Scientist: What surface does this minibinder cover on the head-tail adaptor protein from Hyphomicrobiales?

The target is MIARLDASLARRGENCILRRKEGSPLADKDVTVRASVRGLRAAEIVGTATQAYSRAVISMTQILADGWPAGHTVTPGAVDPRIPRENDSLVVKGKVRQIKFADPIAVDGVVVRVNLTVAG

The starting binder is QERLAKEMYKQFEKMMKLVEELKPSDAELPFPPLDMDAYPMYRDMIQFRLTIMQLKQELDQAVAQGQSVEQVFQKQQQLLQIIQQKLREKASQ

Computed backbone of the complex, before any changes:
Amino acid sequence: MIARLDASLARRGENCILRRKEGSPLADKDVTVRASVRGLRAAEIVGTATQAYSRAVISMTQILADGWPAGHTVTPGAVDPRIPRENDSLVVKGKVRQIKFADPIAVDGVVVRVNLTVAG
Amino acid sequence: QERLAKEMYKQFEKMMKLVEELKPSDAELPFPPLDMDAYPMYRDMIQFRLTIMQLKQELDQAVAQGQSVEQVFQKQQQLLQIIQQKLREKASQ
Repeated sequence: MIARLDASLARRGENCILRRKEGSPLADKDVTVRASVRGLRAAEIVGTATQAYSRAVISMTQILADGWPAGHTVTPGAVDPRIPRENDSLVVKGKVRQIKFADPIAVDGVVVRVNLTVAG
Repeated sequence: QERLAKEMYKQFEKMMKLVEELKPSDAELPFPPLDMDAYPMYRDMIQFRLTIMQLKQELDQAVAQGQSVEQVFQKQQQLLQIIQQKLREKASQ
């Protein structure tokens, strides 16, 4: 499953940077990830203005291999800092885009894929 | 007025959790298709999330400017009905 995802990302994705700002002083913690990025048009449902977004798919493979974001203890039952989350960023073609939503997808209880909605 | 805005923020948080019920189970999501638009209910969930976020921004502006929140409230109630109808449709499939 994950090997097939990684092969697809290698073939059809692009290199991006997954970024979290942490620490004192605040610093970027970066990891290179292959990501499949597509435009997302927001629909008008109840007469709100729409904004431009993108959807991205990444796997956990490069995150885990890098040890990103580092400096954390992974505790069972607690929030796993290795999973991308809202307010992390994805750098796509040199542009920093804020992650608005992150949907981790697990196989047999292990997160292997994360679907992202990013600004822009 | 301030009480209504406080309840509206709480309702938005409930709506965010409610729309997650439209997400297919992990076993239903095909690997490796990278185009999530092929999953209508998941696409609907994403669109509902974006709309909720936009309405929260409208509420933020109304509160910050001391304006009436009634128009945002009406949109919130309309969106909730649409989400609930989608969930009923999913339950019947």

Colleague: It covers target strands bearing Tyr53, Arg55, Phe101, Asp103 and Arg113, the N-terminal helix, and a loop around Val46. The binder mainly uses a long loop and its second helix. All structures and binding changes here are computed, not measured. Each trial modifies the parent, the best design so far.

Scientist: What does Pro30Ala do?

Colleague: It is expected to help, and is kept. In the binder's loop, proline grazes target Arg113, while alanine also brushes Met1, Ile105, Val107 and Val112. Removing the ring may let the loop settle differently.

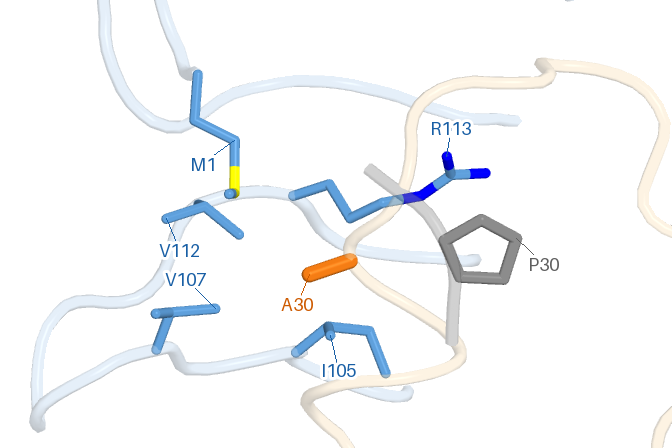
Pro30Ala near target Ile105 and Arg113, with the old side chain gray, the new one orange and target residues blue. Dashes in these pictures mark polar contacts in a single prediction; the text goes by what most predictions agree on, which may be fewer bonds.

Scientist: And Ala30Tyr + Leu34Lys + Ile46Leu + Gln57Asn?

Colleague: The prediction is about level, so the parent stays. Lys34 gives up leucine's contacts around target Leu9, and Asn57 loses a hydrogen bond to target Gln51. Gains such as Tyr30 against target Met1 may compensate.

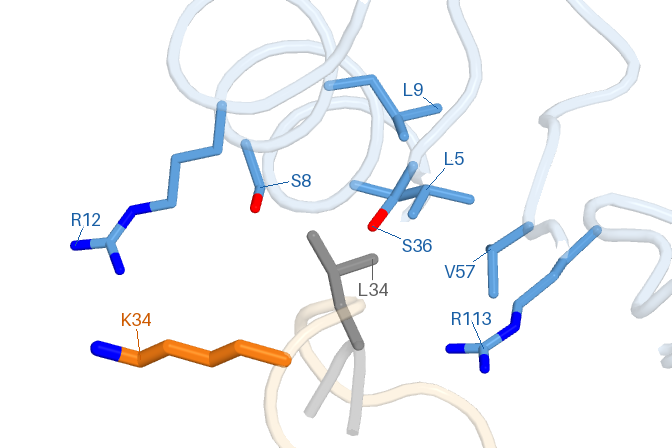
Leu34Lys near target Leu9, Arg12 and Val57.

Scientist: What about Arg49Met in the second helix?

Colleague: It is a poorer predicted binder and is dropped. Both side chains rest on target Phe101, but binder Gln54 and Gln57 lose hydrogen bonds to target Thr48 and Gln51, suggesting an indirect cost.

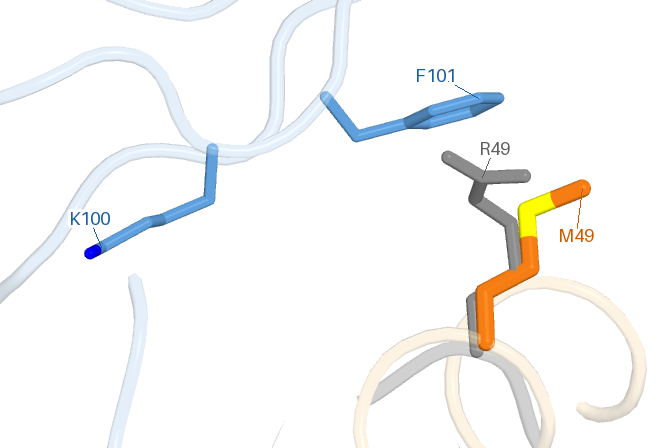
Arg49Met beside target Lys100 and Phe101.

Scientist: Met36Phe + Gln47Asn + Gln54Glu?

Colleague: This trial comes out ahead in the prediction and becomes the parent. Phe36 lies against target Arg55, Val57 and Asn115, a patch methionine only skims. Glu54 keeps the hydrogen bond to target Thr48 and adds one to Tyr53. These gains may outweigh the bonds to the target backbone that the shorter Asn47 loses.

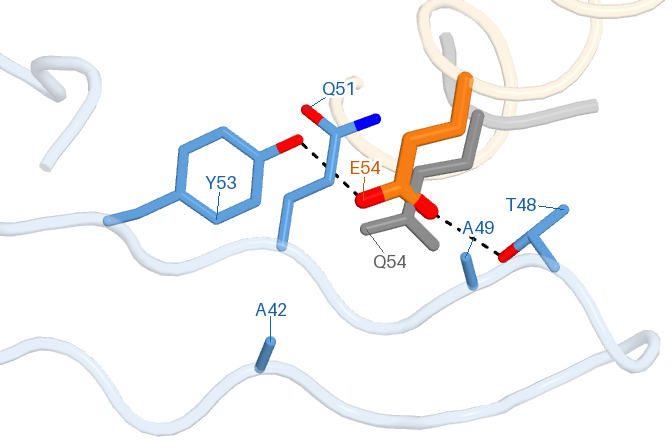
Gln54Glu with target Thr48, Gln51 and Tyr53.

Scientist: How does Lys23Gln + Pro33Glu + Leu50Tyr + Lys75Trp fare?

Colleague: It is expected to hurt greatly. In the parent, Lys23 pairs with target Asp103 and Leu50 meets target Tyr53. The variant cannot be placed reliably, so its contacts offer no explanation.

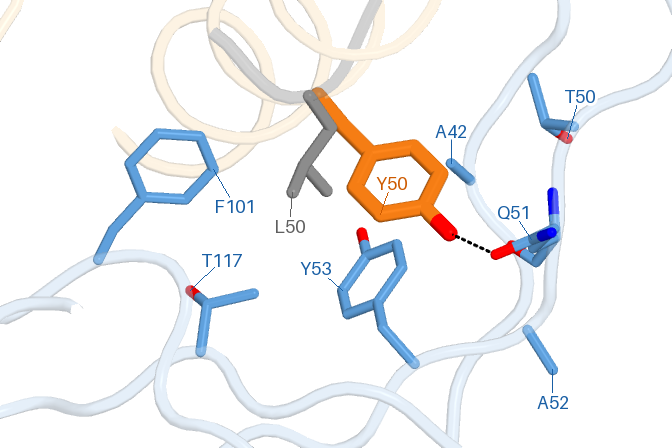
Leu50Tyr with target Tyr53, Phe101 and Thr117.

Scientist: Asp26Trp + Leu29Asp + Thr51Leu + Gln57Asp?

Colleague: That comes out behind in the prediction. Trp26 loses the hydrogen bond to target Ala106's backbone, charged Asp29 leaves hydrophobic target Ile105, and Asp57 no longer bonds to target Gln51. Leu51 meets target Ile45 as threonine does. Any of the losses could matter.

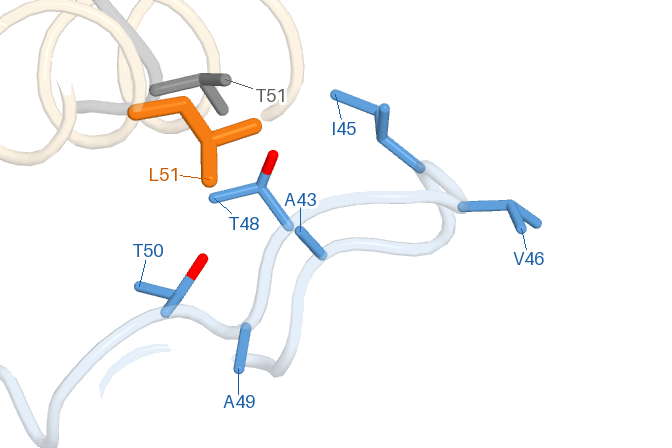
Thr51Leu near target Ile45 and Val46.

Scientist: And Asp37Glu + Leu50Glu + Glu58Ile?

Colleague: It is a far poorer predicted binder, despite new salt bridges from Glu37 to target Arg41 and Glu50 to target Arg55. Burying a carboxylate may be costly, and binder Lys23 loses its bridge to target Asp103, but no cause is isolated.

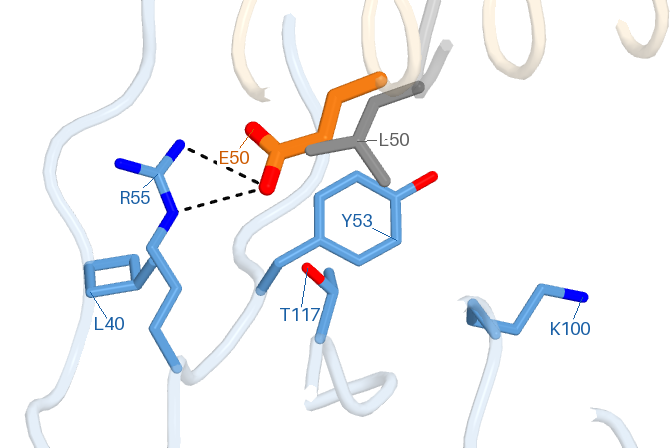
Leu50Glu among target Tyr53, Arg55 and Thr117.

Scientist: What happens with Pro33Asp + Phe36Pro + Ile46Thr + Val72Thr?

Colleague: These mutations are expected to help, and all carry forward. Asp33's backbone hydrogen-bonds to target Arg113, which proline only grazes. Pro36 covers the same patch as phenylalanine, perhaps stiffening the loop. Thr46 trades contact with target Phe101 for a hydrogen bond to Arg55, while position 72 stays off the interface.

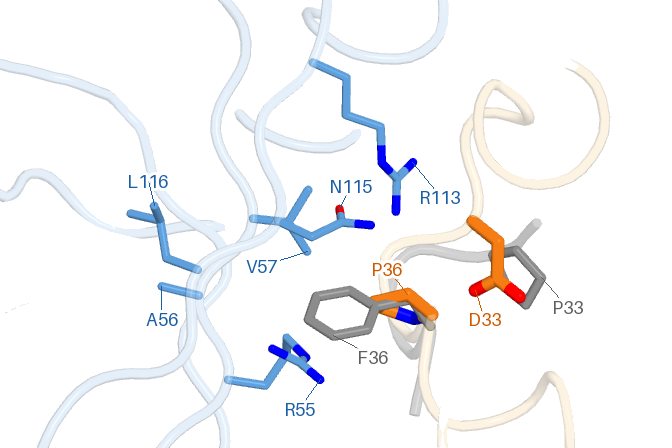
Phe36Pro + Pro33Asp near target Arg55, Val57 and Arg113.

Scientist: Gln1Ser + Phe31Gly + Tyr39Asn + Lys56Arg?

Colleague: The result is a better predicted binder and the new parent. Gly31 keeps the backbone hydrogen bond to target Arg113, and the other three have no lasting target contact before or after. Glycine may ease loop strain, though the contacts explain little.

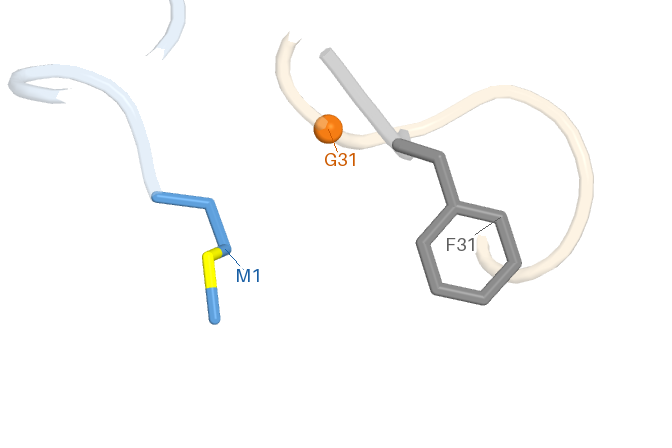
Phe31Gly beside target Met1.

Scientist: Glu58Gln on its own?

Colleague: Predicted binding is essentially unchanged, and the parent stays. Glutamate has no stable partner here and glutamine merely brushes target Thr48, so this charge seems unimportant.

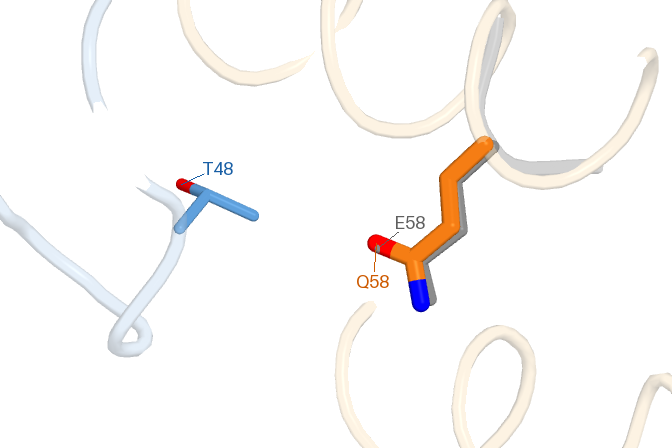
Glu58Gln beside target Thr48.

Scientist: What of Gly31Phe + Pro36Met + Asn47Gln + Glu54Gln?

Colleague: Restoring these starting residues is expected to hurt. The three larger side chains add contacts, but Gln54 loses glutamate's hydrogen bonds to target Thr48 and Tyr53. Those hydroxyls may prefer a charged acceptor.

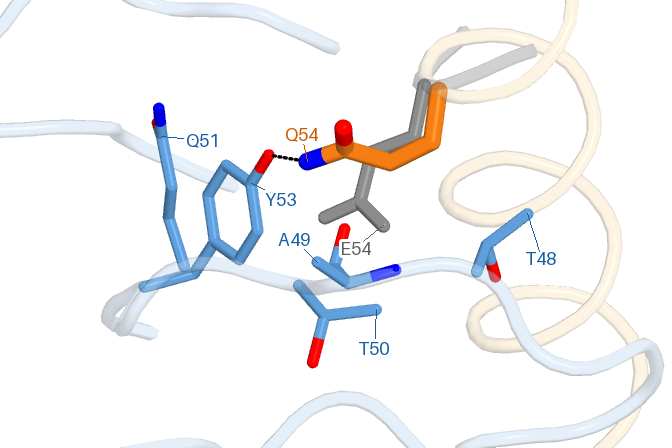
Glu54Gln with target Thr48 and Tyr53.

Scientist: Asp26Ile + Leu29Ile + Gln78Trp?

Colleague: The prediction puts it far behind. Both isoleucines still touch target Ile105, and Trp78 still meets target Val46. However, isoleucine's side chain cannot replace aspartate's hydrogen bond to target Ala106, which may be part of the cost.

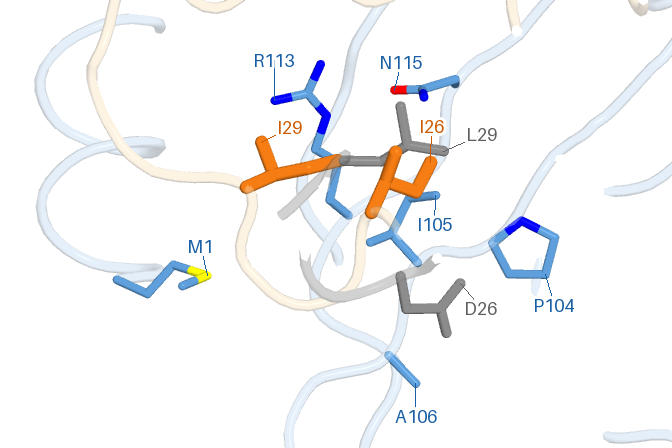
Asp26Ile + Leu29Ile near target Ile105 and Ala106.

Scientist: And Ala30Gly + Gly31Phe + Thr46Ile + Phe48Met?

Colleague: This is a much poorer predicted binder. Phe31 and Ile46 gain nonpolar contact but lose hydrogen bonds to target Arg113 and Arg55, respectively. Met48 scarcely reaches target Ile45, where phenylalanine sits snugly. The added packing apparently cannot offset the losses.

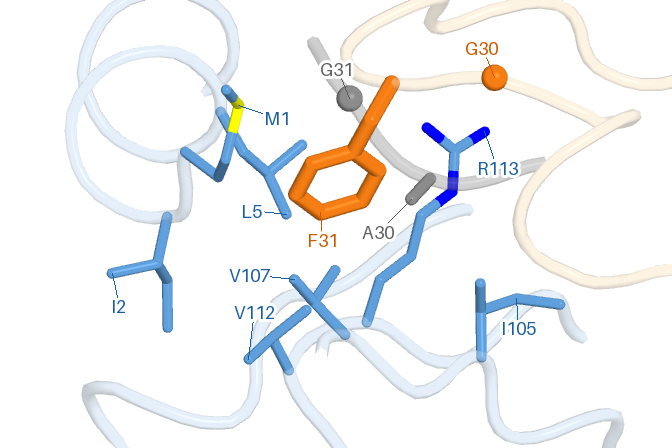
Gly31Phe + Ala30Gly near target Met1, Val112 and Arg113.

Scientist: How about Asp37Phe + Tyr42Leu + Leu50Ile + Gln57Glu?

Colleague: It is expected to hurt badly. Phe37 forfeits the salt bridge to target Arg55, and Leu42 lacks the hydroxyl that bonds to target Asp103. Ile50 keeps target Tyr53 but exchanges Phe101 for Ala42. Depriving charged target residues of partners is a plausible cause.

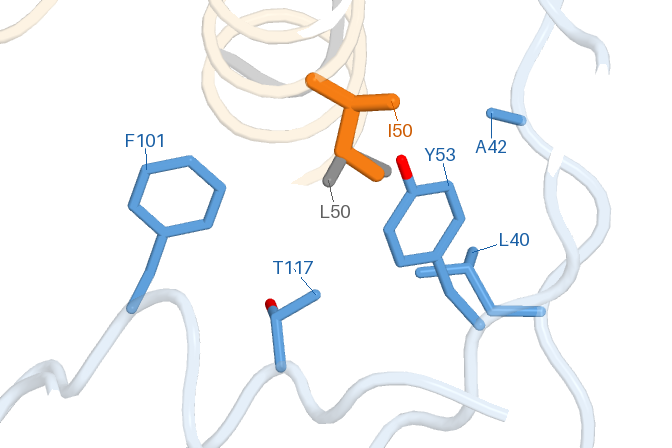
Leu50Ile among target Ala42, Tyr53 and Phe101.

Scientist: Gly31Pro + Asp33Gly + Asp35Thr + Leu50Lys?

Colleague: It falls far behind in the prediction, with no dependable bound arrangement. The parent's Gly31 and Asp33 bond to target Arg113, and its Asp35 pairs with target Arg38, but what replaces those contacts is unknown.

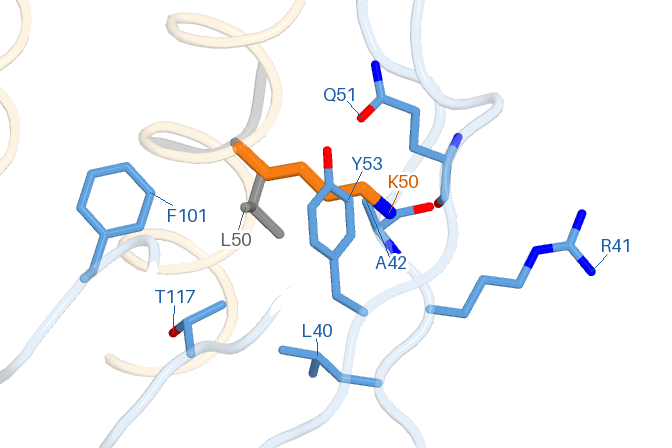
Leu50Lys overlaid on the parent's pose, near target Tyr53 and Phe101.

Scientist: Pro32Trp + Gln78Tyr + Leu79Thr?

Colleague: These make a far poorer predicted binder. Trp32 loses proline's contact with target Arg4. In the third helix, Tyr78 leaves target Val46 while Thr79 settles against it. The bulky rings may fit poorly.

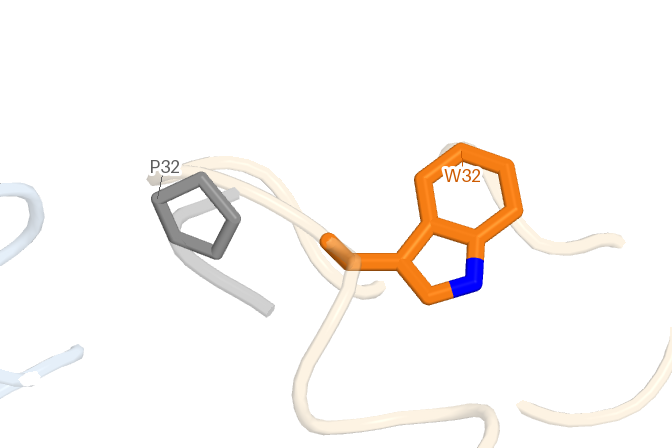
Pro32Trp with the parent overlaid on the new pose and no target residue close enough to draw.

Scientist: What does Leu50Lys do alone?

Colleague: It comes out about even in the prediction and is not kept. Lysine's long chain preserves contact with target Tyr53, losing Phe101 but hydrogen-bonding to Arg41's backbone. The earlier large drop involving Lys50 therefore probably depends on the accompanying loop mutations.

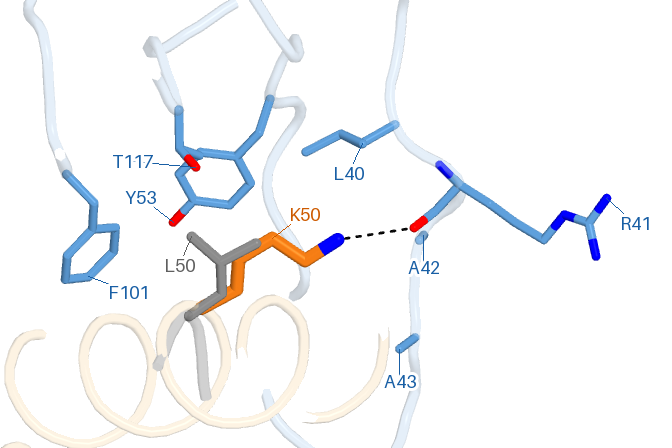
Leu50Lys near target Arg41, Tyr53 and Phe101.

Scientist: Which design is best overall?

Colleague: The current parent, a far better predicted binder than the start, with a confidently modelled interface. It carries Gln1Ser + Pro30Ala + Phe31Gly + Pro33Asp + Met36Pro + Tyr39Asn + Ile46Thr + Gln47Asn + Gln54Glu + Lys56Arg + Val72Thr.

Its sequence is SERLAKEMYKQFEKMMKLVEELKPSDAELAGPDLDPDANPMYRDMTNFRLTIMELRQELDQAVAQGQSVEQTFQKQQQLLQIIQQKLREKASQ

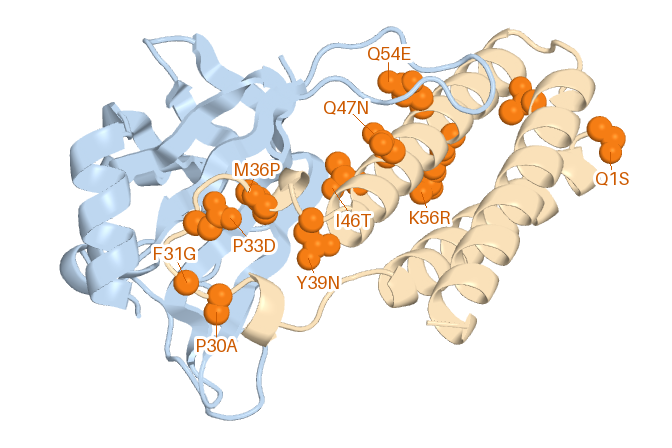
The final complex, with the target pale blue, the binder pale orange and side chains changed from the start as orange spheres.

Scientist: So what does this target want from a binder?

Colleague: In the binder's loop, the predictions favor Asp26 bonding to target Ala106, hydrophobic Leu29 against target Ile105, and small residues at 30 and 31. The backbone at 31 and 33 engages target Arg113. Binder Pro36, Asp37, Tyr42 and Thr46 surround target Arg55 with packing, negative charge and a hydrogen bond.

Further along the second helix, they favor aromatic Phe48 on target Ile45, Arg49 by target Phe101 and Asp103, leucine or lysine at 50 against target Tyr53, and Glu54 bonding to target Thr48 and Tyr53. Most of these preferences are inferred from grouped mutations. The predictions argue against methionine at 49, and against trading polar partnerships for hydrophobic bulk.